The target is a GLPGLI family protein from Chryseobacterium.

Target sequence: MSNNIIYMISKHKVFVISFFTSISIYAQKTNEYRFLAKGQYDSKIYEKLERKDGNKVYLWHKIEETMENNPGIAFTEFHVQINCNTKMSILKSSVTHWRDGTVQKFDDPFNKEVPITDLNSFLGVSYVNHCVK

Starting minibinder sequence: MDIKKDVLFFLYTIIKFINSAFGIEKDNEKYKKLEDLVDEISKKDSDFDDLIEYVEKFADILEDFLENEDEDQKDYYIDQVKAFLEKLKKKKK

Backbone model:
């Protein structure tokens, strides 16, 4: 043993291998929502991969609201296009389901590309998962 | 239809997409102002003029939230809120 730094890195390798095993059973199927993250007041964010078309990834984000965070809205779905080459996104549409059963739709609300600047955001995580990995 | 519900739908859509697009920290004061405003709208009995004033206030807070972002980011959100506001003003009763 000629380097203590190497030993310390080696000890952490075992820990990292355990995490990779957990991640590897986490396979995404198209058109099925999978849990992505937890938001404020235990709201839940899901991602559903729709398709990949060349450099463009089409997916849905679903935000399930708790009564504490939003007593009127049950969930909202965002249809998003991510351009893997330009690192830009477009909100294609949104659908809001009210707890009273009303459904409202917003088609092509922004009609512009916007940069994905924060890789820790939900869009950023989706970009990394589908464009980088 | 229910104009208040349409306003809440629009503003909520903006807020939730911002939450999705930016890594919003737990204590982001400007983002919380946006959420608090929409929550206030949801809890109050508001007439049409009140709703217009709320959307105008939302636009002001949103401009402040985005002040350090580049012009494309600002235009992406602000143009939509201003277009909605103009639509709302044309719908007088």
């Amino acid at each position: 043993m000629s380097n203590n730094i190497i030993y310390m890195i080696s000890k952490h390798k075992v820990f990292v291998i355990s995490f990779f095993t957990s991640i590897s059973i986490y396979a995404q199927k198209t058109n099925e929502y999978r849990f992505l993250a937890k938001g404020q007041y235990d709201s839940k964010i899901y991602e559903k991969l729709e398709r990949k078309d060349g450099n463009k990834v089409y997916l849905w984000h679903k935000i399930e609201e708790t009564m504490e965070n939003n007593p009127g809205i049950a969930f909202t779905e965002f249809h998003v296009q991510i351009n893997c080459n330009t690192k830009m996104s477009i909100l294609k549409s949104s659908v809001t389901h009210w707890r009273d059963g009303t459904v409202q739709k917003f088609d092509d609300p922004f009609n512009k590309e916007v940069p994905i600047t924060d890789l820790n955001s939900f869009l950023g995580v989706s970009y990394v998962n589908h464009c980088v990995k | 239809m229910d104009i208040k519900k349409d306003v809440l739908f629009f503003l909520y859509t903006i807020i939730k997409f911002i939450n999705s697009a930016f890594g919003i920290e737990k204590d982001n004061e400007k983002y919380k102002k946006l959420e608090d405003l929409v929550d206030e709208i949801s809890k109050k009995d508001s007439d049409f003029d009140d709703l217009i004033e709320y959307v105008e206030k939302f636009a002001d807070i949103l401009e402040d939230f985005l002040e350090n972002e580049d012009e494309d980011q600002k235009d992406y959100y602000i143009d939509q809120v201003k277009a909605f506001l103009e639509k709302l003003k044309k719908k007088k009763k």

All structures and binding changes described here are computational predictions, not experimental observations.

## Step 1: L8R, F9L

With L8R and F9L, predicted binding is much weaker than for the starting design, which remains the baseline. In binder helix 1, Leu8 originally rests on target Trp98, and Phe9 on target Thr96, Gln104, Lys105 and Phe106. The mutant cannot be placed reliably, so harm from the added charge or the lost ring is only an inference.

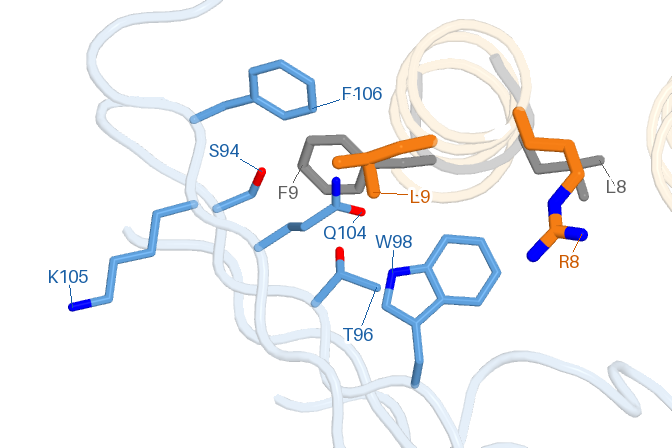
L8R and F9L near target Trp98, Gln104 and Phe106, with old side chains gray, new ones orange and target residues blue. Only one of the repeated predictions is pictured each time, with dashes for its possible hydrogen bonds; the description keeps to bonds found in a majority of the models.

## Step 2: Q80S

Q80S, in helix 4, is favored by the calculation and joins the baseline. Like glutamine, serine touches target Phe110, but it also hydrogen bonds to the backbone of target Pro109. That bond may explain the gain, although some helix 1 contacts disappear.

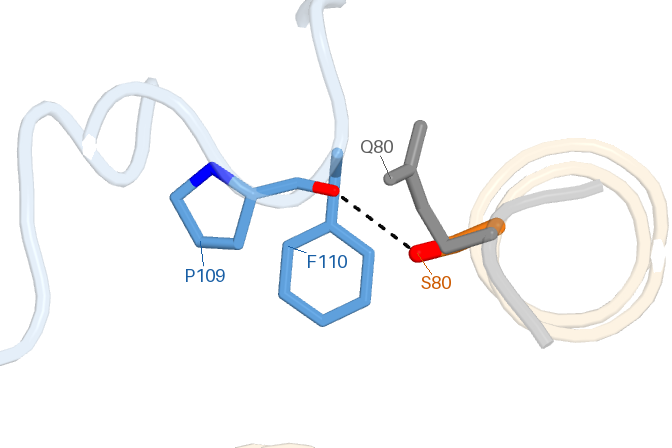
Q80S beside target Pro109 and Phe110.

## Step 3: F17L, N19E

F17L and N19E make predicted binding much stronger, and both are carried forward. In helix 1, Leu17 keeps the hydrophobic contact with target Phe78 and Leu91 while giving up Phe110. Binder Asn19 only grazes target Phe122, whereas the longer Glu19 lies against Phe122 and Gln40 and hydrogen bonds to the Gln40 backbone. Binder Ile24 and Glu35 also engage target Gln40 and Tyr41, respectively, so the pair plausibly helps by anchoring this edge of the site.

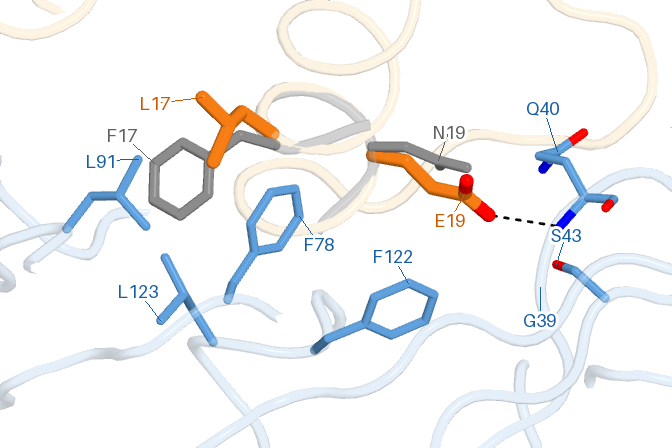
F17L and N19E among target Gln40, Phe78, Leu91 and Phe122.

## Step 4: K87Q

K87Q leaves predicted binding essentially unchanged and is not kept. Neither side chain at this helix 4 position has a lasting contact with the target.

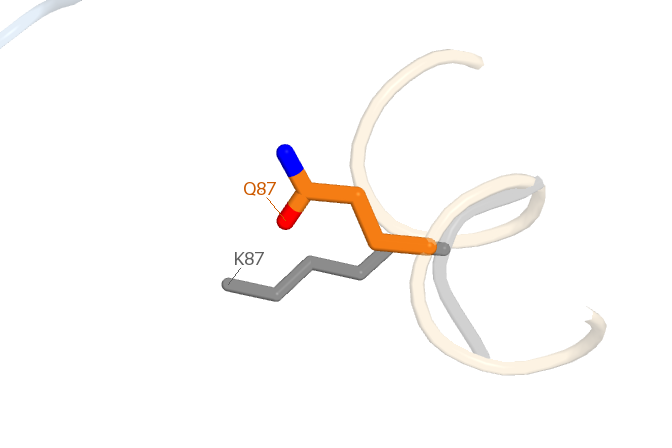
K87Q, with no target residue near enough to draw.

## Step 5: F10W, Y12W, A21H, D75W

The predicted effect of F10W, Y12W, A21H and D75W is neutral, so the baseline stands. Binder Trp10 still meets target Phe106, and Trp12 preserves the hydrogen bond to target Glu65 while reaching Asn70. Binder His21 adds contact with target Leu123, and binder Trp75 finds no steady partner. The larger rings seem mostly to repeat existing roles.

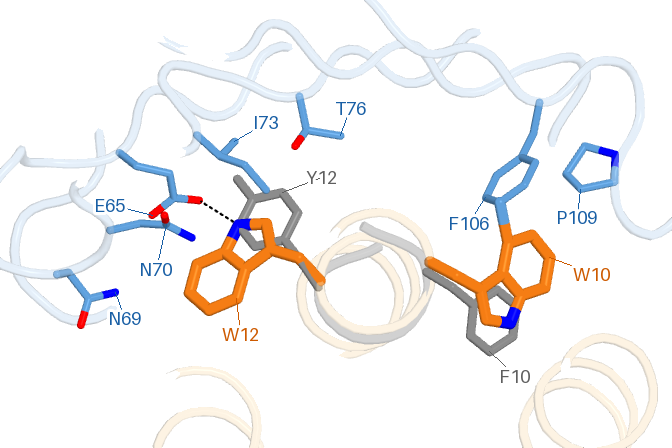
Y12W and F10W with target Glu65, Asn70, Ile73 and Phe106.

## Step 6: Y12A, T13Q, S20Y, S80W

Together, Y12A, T13Q, S20Y and S80W reduce predicted binding and are dropped. Binder Gln13 gains hydrogen bonds to target Ser94 and Thr96, Tyr20 bonds to target His61, and Trp80 spreads across the target loop around Pro109. However, binder Ala12 loses target Glu65 and Ile73, touching Trp98 instead, and binder Asp6 releases target Gln104. These losses may outweigh the additions.

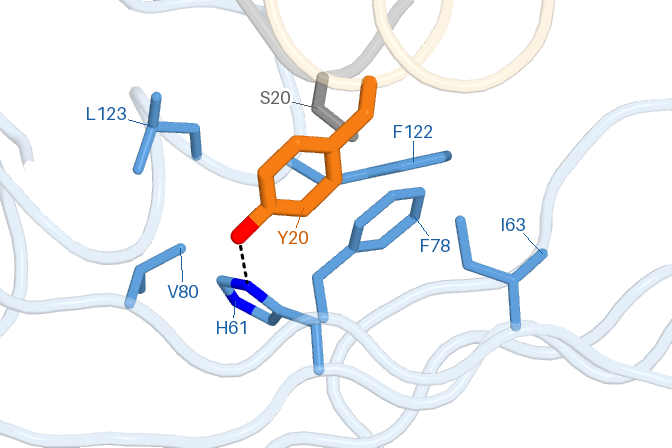
S20Y among target His61, Phe78, Val80, Phe122 and Leu123.

## Step 7: L8I, F10Y, F22A

The design with L8I, F10Y and F22A is expected to be a much weaker binder and is set aside. Binder Ile8 sits more firmly on target Trp98, Tyr10 reaches target Phe110, and loop position 22 stays marginal. Binder Leu17 loses target Phe78 and Glu19 loses its bond to target Gln40, suggesting an unfavorable shift of helix 1.

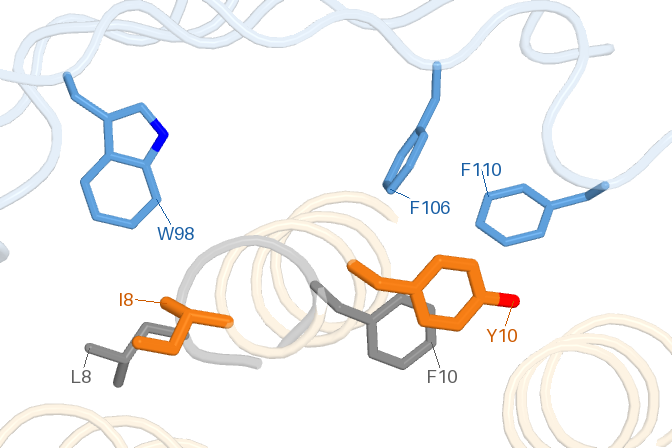
F10Y and L8I near target Trp98, Phe106 and Phe110.

## Step 8: L17M, F22H

L17M with F22H is strongly disfavored by the calculation, and neither is kept. Methionine retains leucine's partners, target Phe78 and Leu91, while histidine, like phenylalanine, only skims the surface. The cost may be indirect: binder Gly23 and Ile24 lose backbone hydrogen bonds to target Asp118 and Gln40, and binder Glu35 leaves target Tyr41.

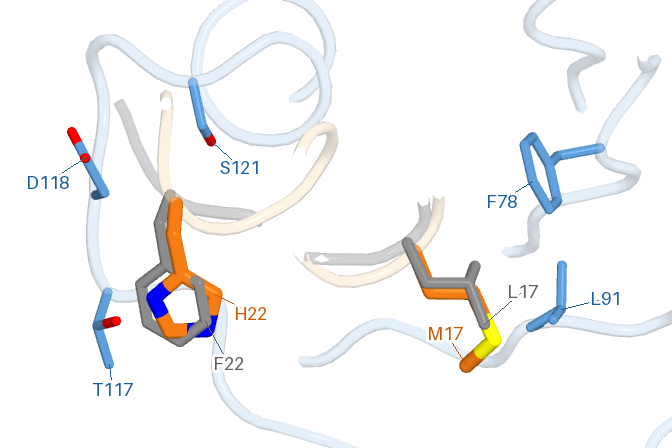
L17M and F22H with target Phe78, Leu91, Asp118 and Ser121.

## Step 9: Y12L, F22Y, I24T, D70V

Y12L, F22Y, I24T and D70V have a large negative predicted effect, leaving the baseline in place. No dependable bound arrangement emerges, so the new contacts are unknown. Leucine cannot reproduce the hydrogen bond from binder Tyr12 to target Glu65, but the loop mutations could matter as much.

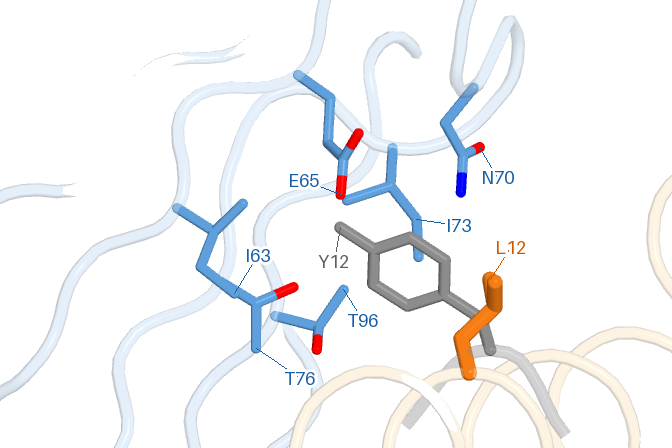
Y12L near target Glu65, Ile73 and Thr76.

## Step 10: L8F, E19D, G23M, I24V

After L8F, E19D, G23M and I24V, predicted binding is sharply reduced, and the set is discarded. Binder Phe8 gains packing on target Ile73 and Trp98, and Met23 on target Asn120. The shorter binder Asp19 loses the hydrogen bond to target Gln40, while binder Val24 keeps its backbone bond there but loses its packing. Reduced reach toward Gln40 is a plausible cause.

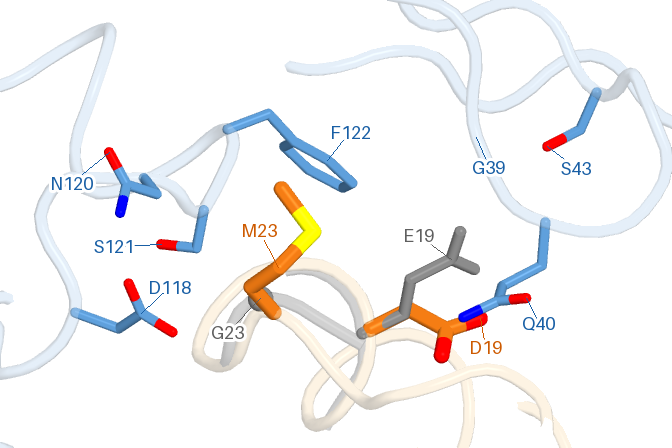
E19D and G23M with target Gln40, Asp118, Asn120 and Phe122.

## Step 11: F9M, K26F

F9M and K26F give much weaker predicted binding and are not adopted. Binder Met9 keeps most of phenylalanine's partners but loses target Lys105. In the binder loop, Phe26 gives up lysine's faint touch on target Gln40, and binder Thr13 leaves target Phe106. These small differences do not explain so large a drop.

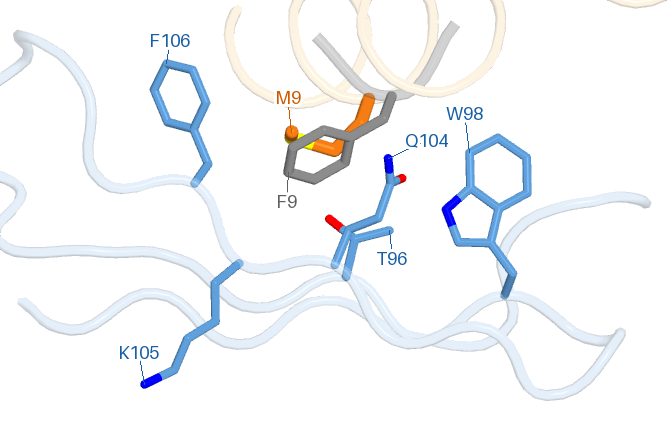
F9M beside target Thr96, Gln104, Lys105 and Phe106.

## Step 12: A83F

The calculation is indifferent to A83F, so alanine stays. The new ring reaches from helix 4 to target Pro109 and Phe110, which alanine does not. Lost packing elsewhere, on target Gln40 and Phe106, may offset this.

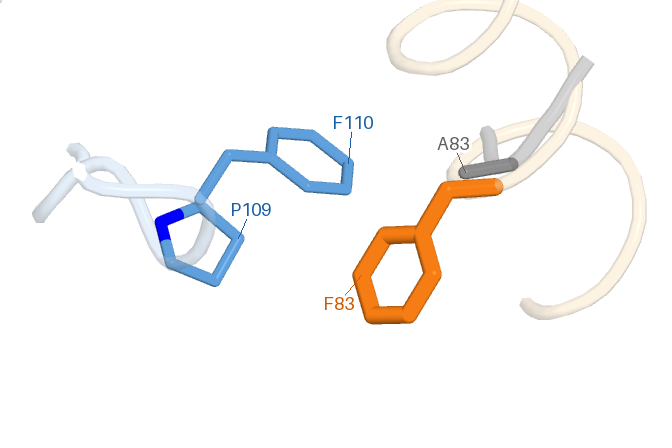
A83F next to target Pro109 and Phe110.

## Step 13: D75I

With D75I, predicted binding is about the same, and the baseline holds. In helix 4, Asp75 only brushes target Lys112 and isoleucine has no stable partner, so this charge appears to contribute little.

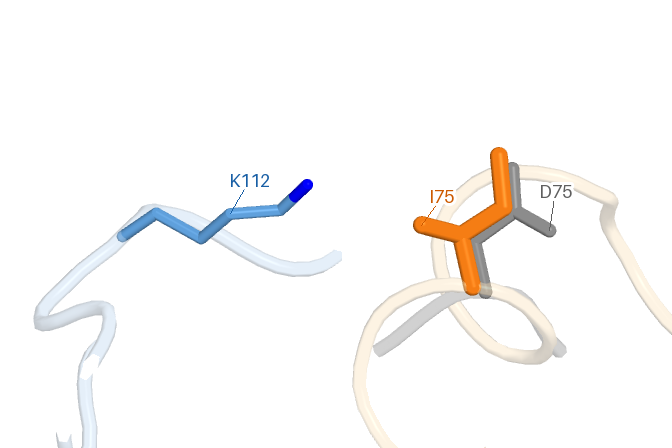
D75I near target Lys112.

## Step 14: F9A, Y12Q, K16R

F9A, Y12Q and K16R improve predicted binding and enter the baseline. Binder Arg16 keeps lysine's salt bridge to target Glu65 and its packing on Ile63 and Phe78, and adds hydrogen bonds to target Ser43 and the Gln40 backbone. Binder Gln12 preserves the bond to target Glu65, while Ala9 touches target Thr96, Trp98 and Phe106. Arginine's extra hydrogen bond donors may help, though its effect is not isolated. In this combination, position 9 needs no ring.

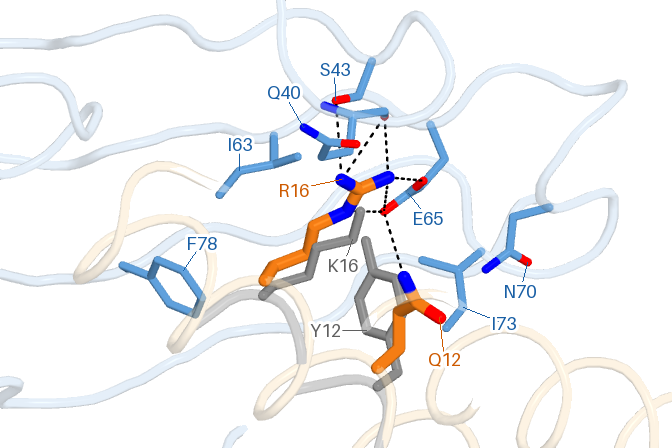
K16R and Y12Q among target Gln40, Ser43, Glu65 and Ile73.

## Step 15: S20L, E35V, D72E, S80L

The predicted effect of S20L, E35V, D72E and S80L is positive, and all are carried forward. Binder Leu20 retains serine's backbone bonds and extends its packing from target Phe122 to His61, Ile63 and Phe78. Binder Ser80 by now hardly reaches target Phe110, whereas Leu80 covers it along with Phe106 and Pro109. Binder Val35 keeps target Tyr41, and Glu72 picks up target Pro115. Better burial of the target's nonpolar surface probably contributes.

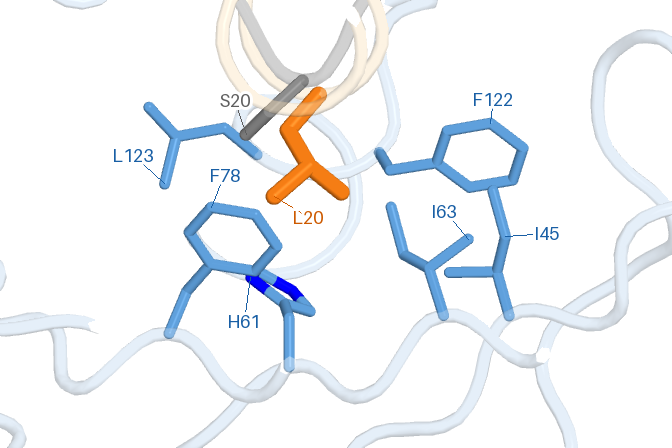
S20L among target His61, Ile63, Phe78 and Phe122.

## Step 16: E19Y, G23Y, Q73I

E19Y, G23Y and Q73I make no clear difference to predicted binding and are left out. Binder Tyr19 preserves the bond to the target Gln40 backbone and adds Gly39 and Phe122, while Tyr23 reaches target Asn120. Binder Ile73 forfeits glutamine's hydrogen bonds to target Pro115 and Thr117, and Arg16 loses those to target Gln40 and Ser43. Gains and losses may cancel.

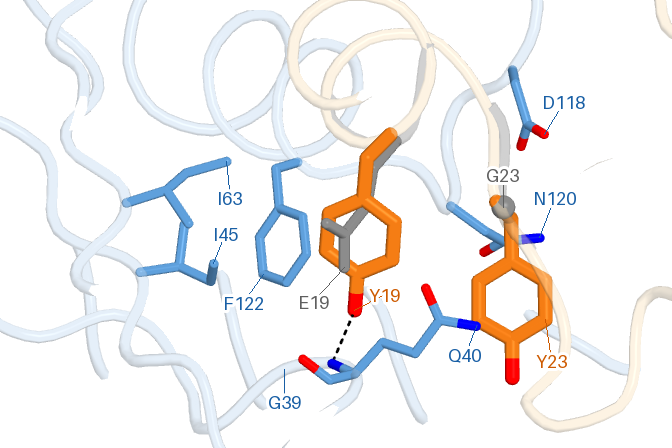
E19Y and G23Y with target Gly39, Gln40, Asn120 and Phe122.

## Step 17: L20K, G23L

For L20K with G23L, predicted binding is level with the baseline, which is retained. Lysine's aliphatic stem appears to stand in for leucine against target Ile63 and Phe78, while its amine can hydrogen bond to target His61. Binder Leu23 keeps glycine's backbone bond to target Asp118 and adds contact with Asn120.

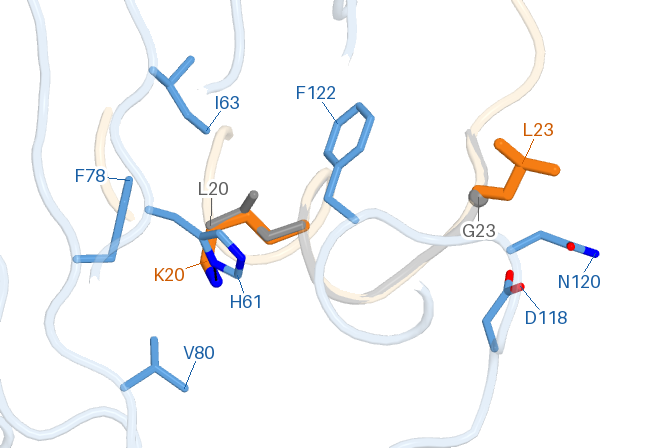
L20K and G23L near target His61, Phe78, Asp118 and Asn120.

## Step 18: D6L, Y31F, I41V

D6L, Y31F and I41V are neither favored nor disfavored by the calculation and are not kept. Binder Leu6 trades a hydrogen bond to target Gln104 for contact with Phe106. In helix 2, Phe31 lies on target Gln40 and Tyr41 as tyrosine does, suggesting the hydroxyl is dispensable. Binder position 41 stays off the interface.

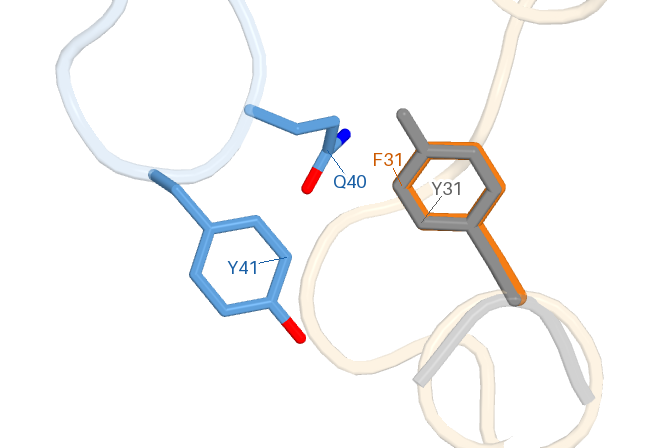
Y31F beside target Gln40 and Tyr41.

## Final design

The best design comes from step 15 and is expected to bind much more strongly than the start. It carries F9A, Y12Q, K16R, F17L, N19E, S20L, E35V, D72E and Q80L.

Final sequence: MDIKKDVLAFLQTIIRLIELAFGIEKDNEKYKKLVDLVDEISKKDSDFDDLIEYVEKFADILEDFLENEDEEQKDYYIDLVKAFLEKLKKKKK

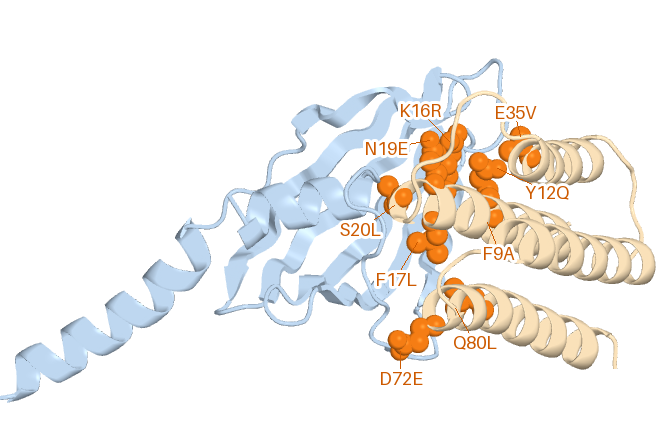
The final complex, with the target pale blue, the binder pale orange and side chains that differ from the start as orange spheres.

## What the target wants

The predictions favor an interface carried by binder helix 1, though most preferences are inferred from grouped mutations. Position 12 suits a hydrogen bond donor for target Glu65, such as glutamine, tyrosine or tryptophan, and position 16 a long cation, with arginine in the best design. Leucine at 17 and leucine or lysine at 20 cover the hydrophobic patch around target Phe78. Position 19 appears to need enough reach to bond to the target Gln40 backbone, as glutamate and tyrosine do.

Around this core, favored designs keep backbone bonds from binder residues 20 to 24 to target Gln40, Asp118 and Ser121 through Leu123. Helix 2 rests on target Tyr41, and binder position 80 meets target Pro109 and Phe110 through either serine's hydrogen bond or leucine's packing.

The calculations argue against combinations that remove the donor at binder position 12, shorten Glu19, or replace Leu8, Phe22 or Ile24. Position 9 calls for care: leucine and methionine appear in strongly disfavored designs, but alanine in a favored one. Mutations at peripheral positions 75, 83 and 87 bring no predicted gain, even when they add contact.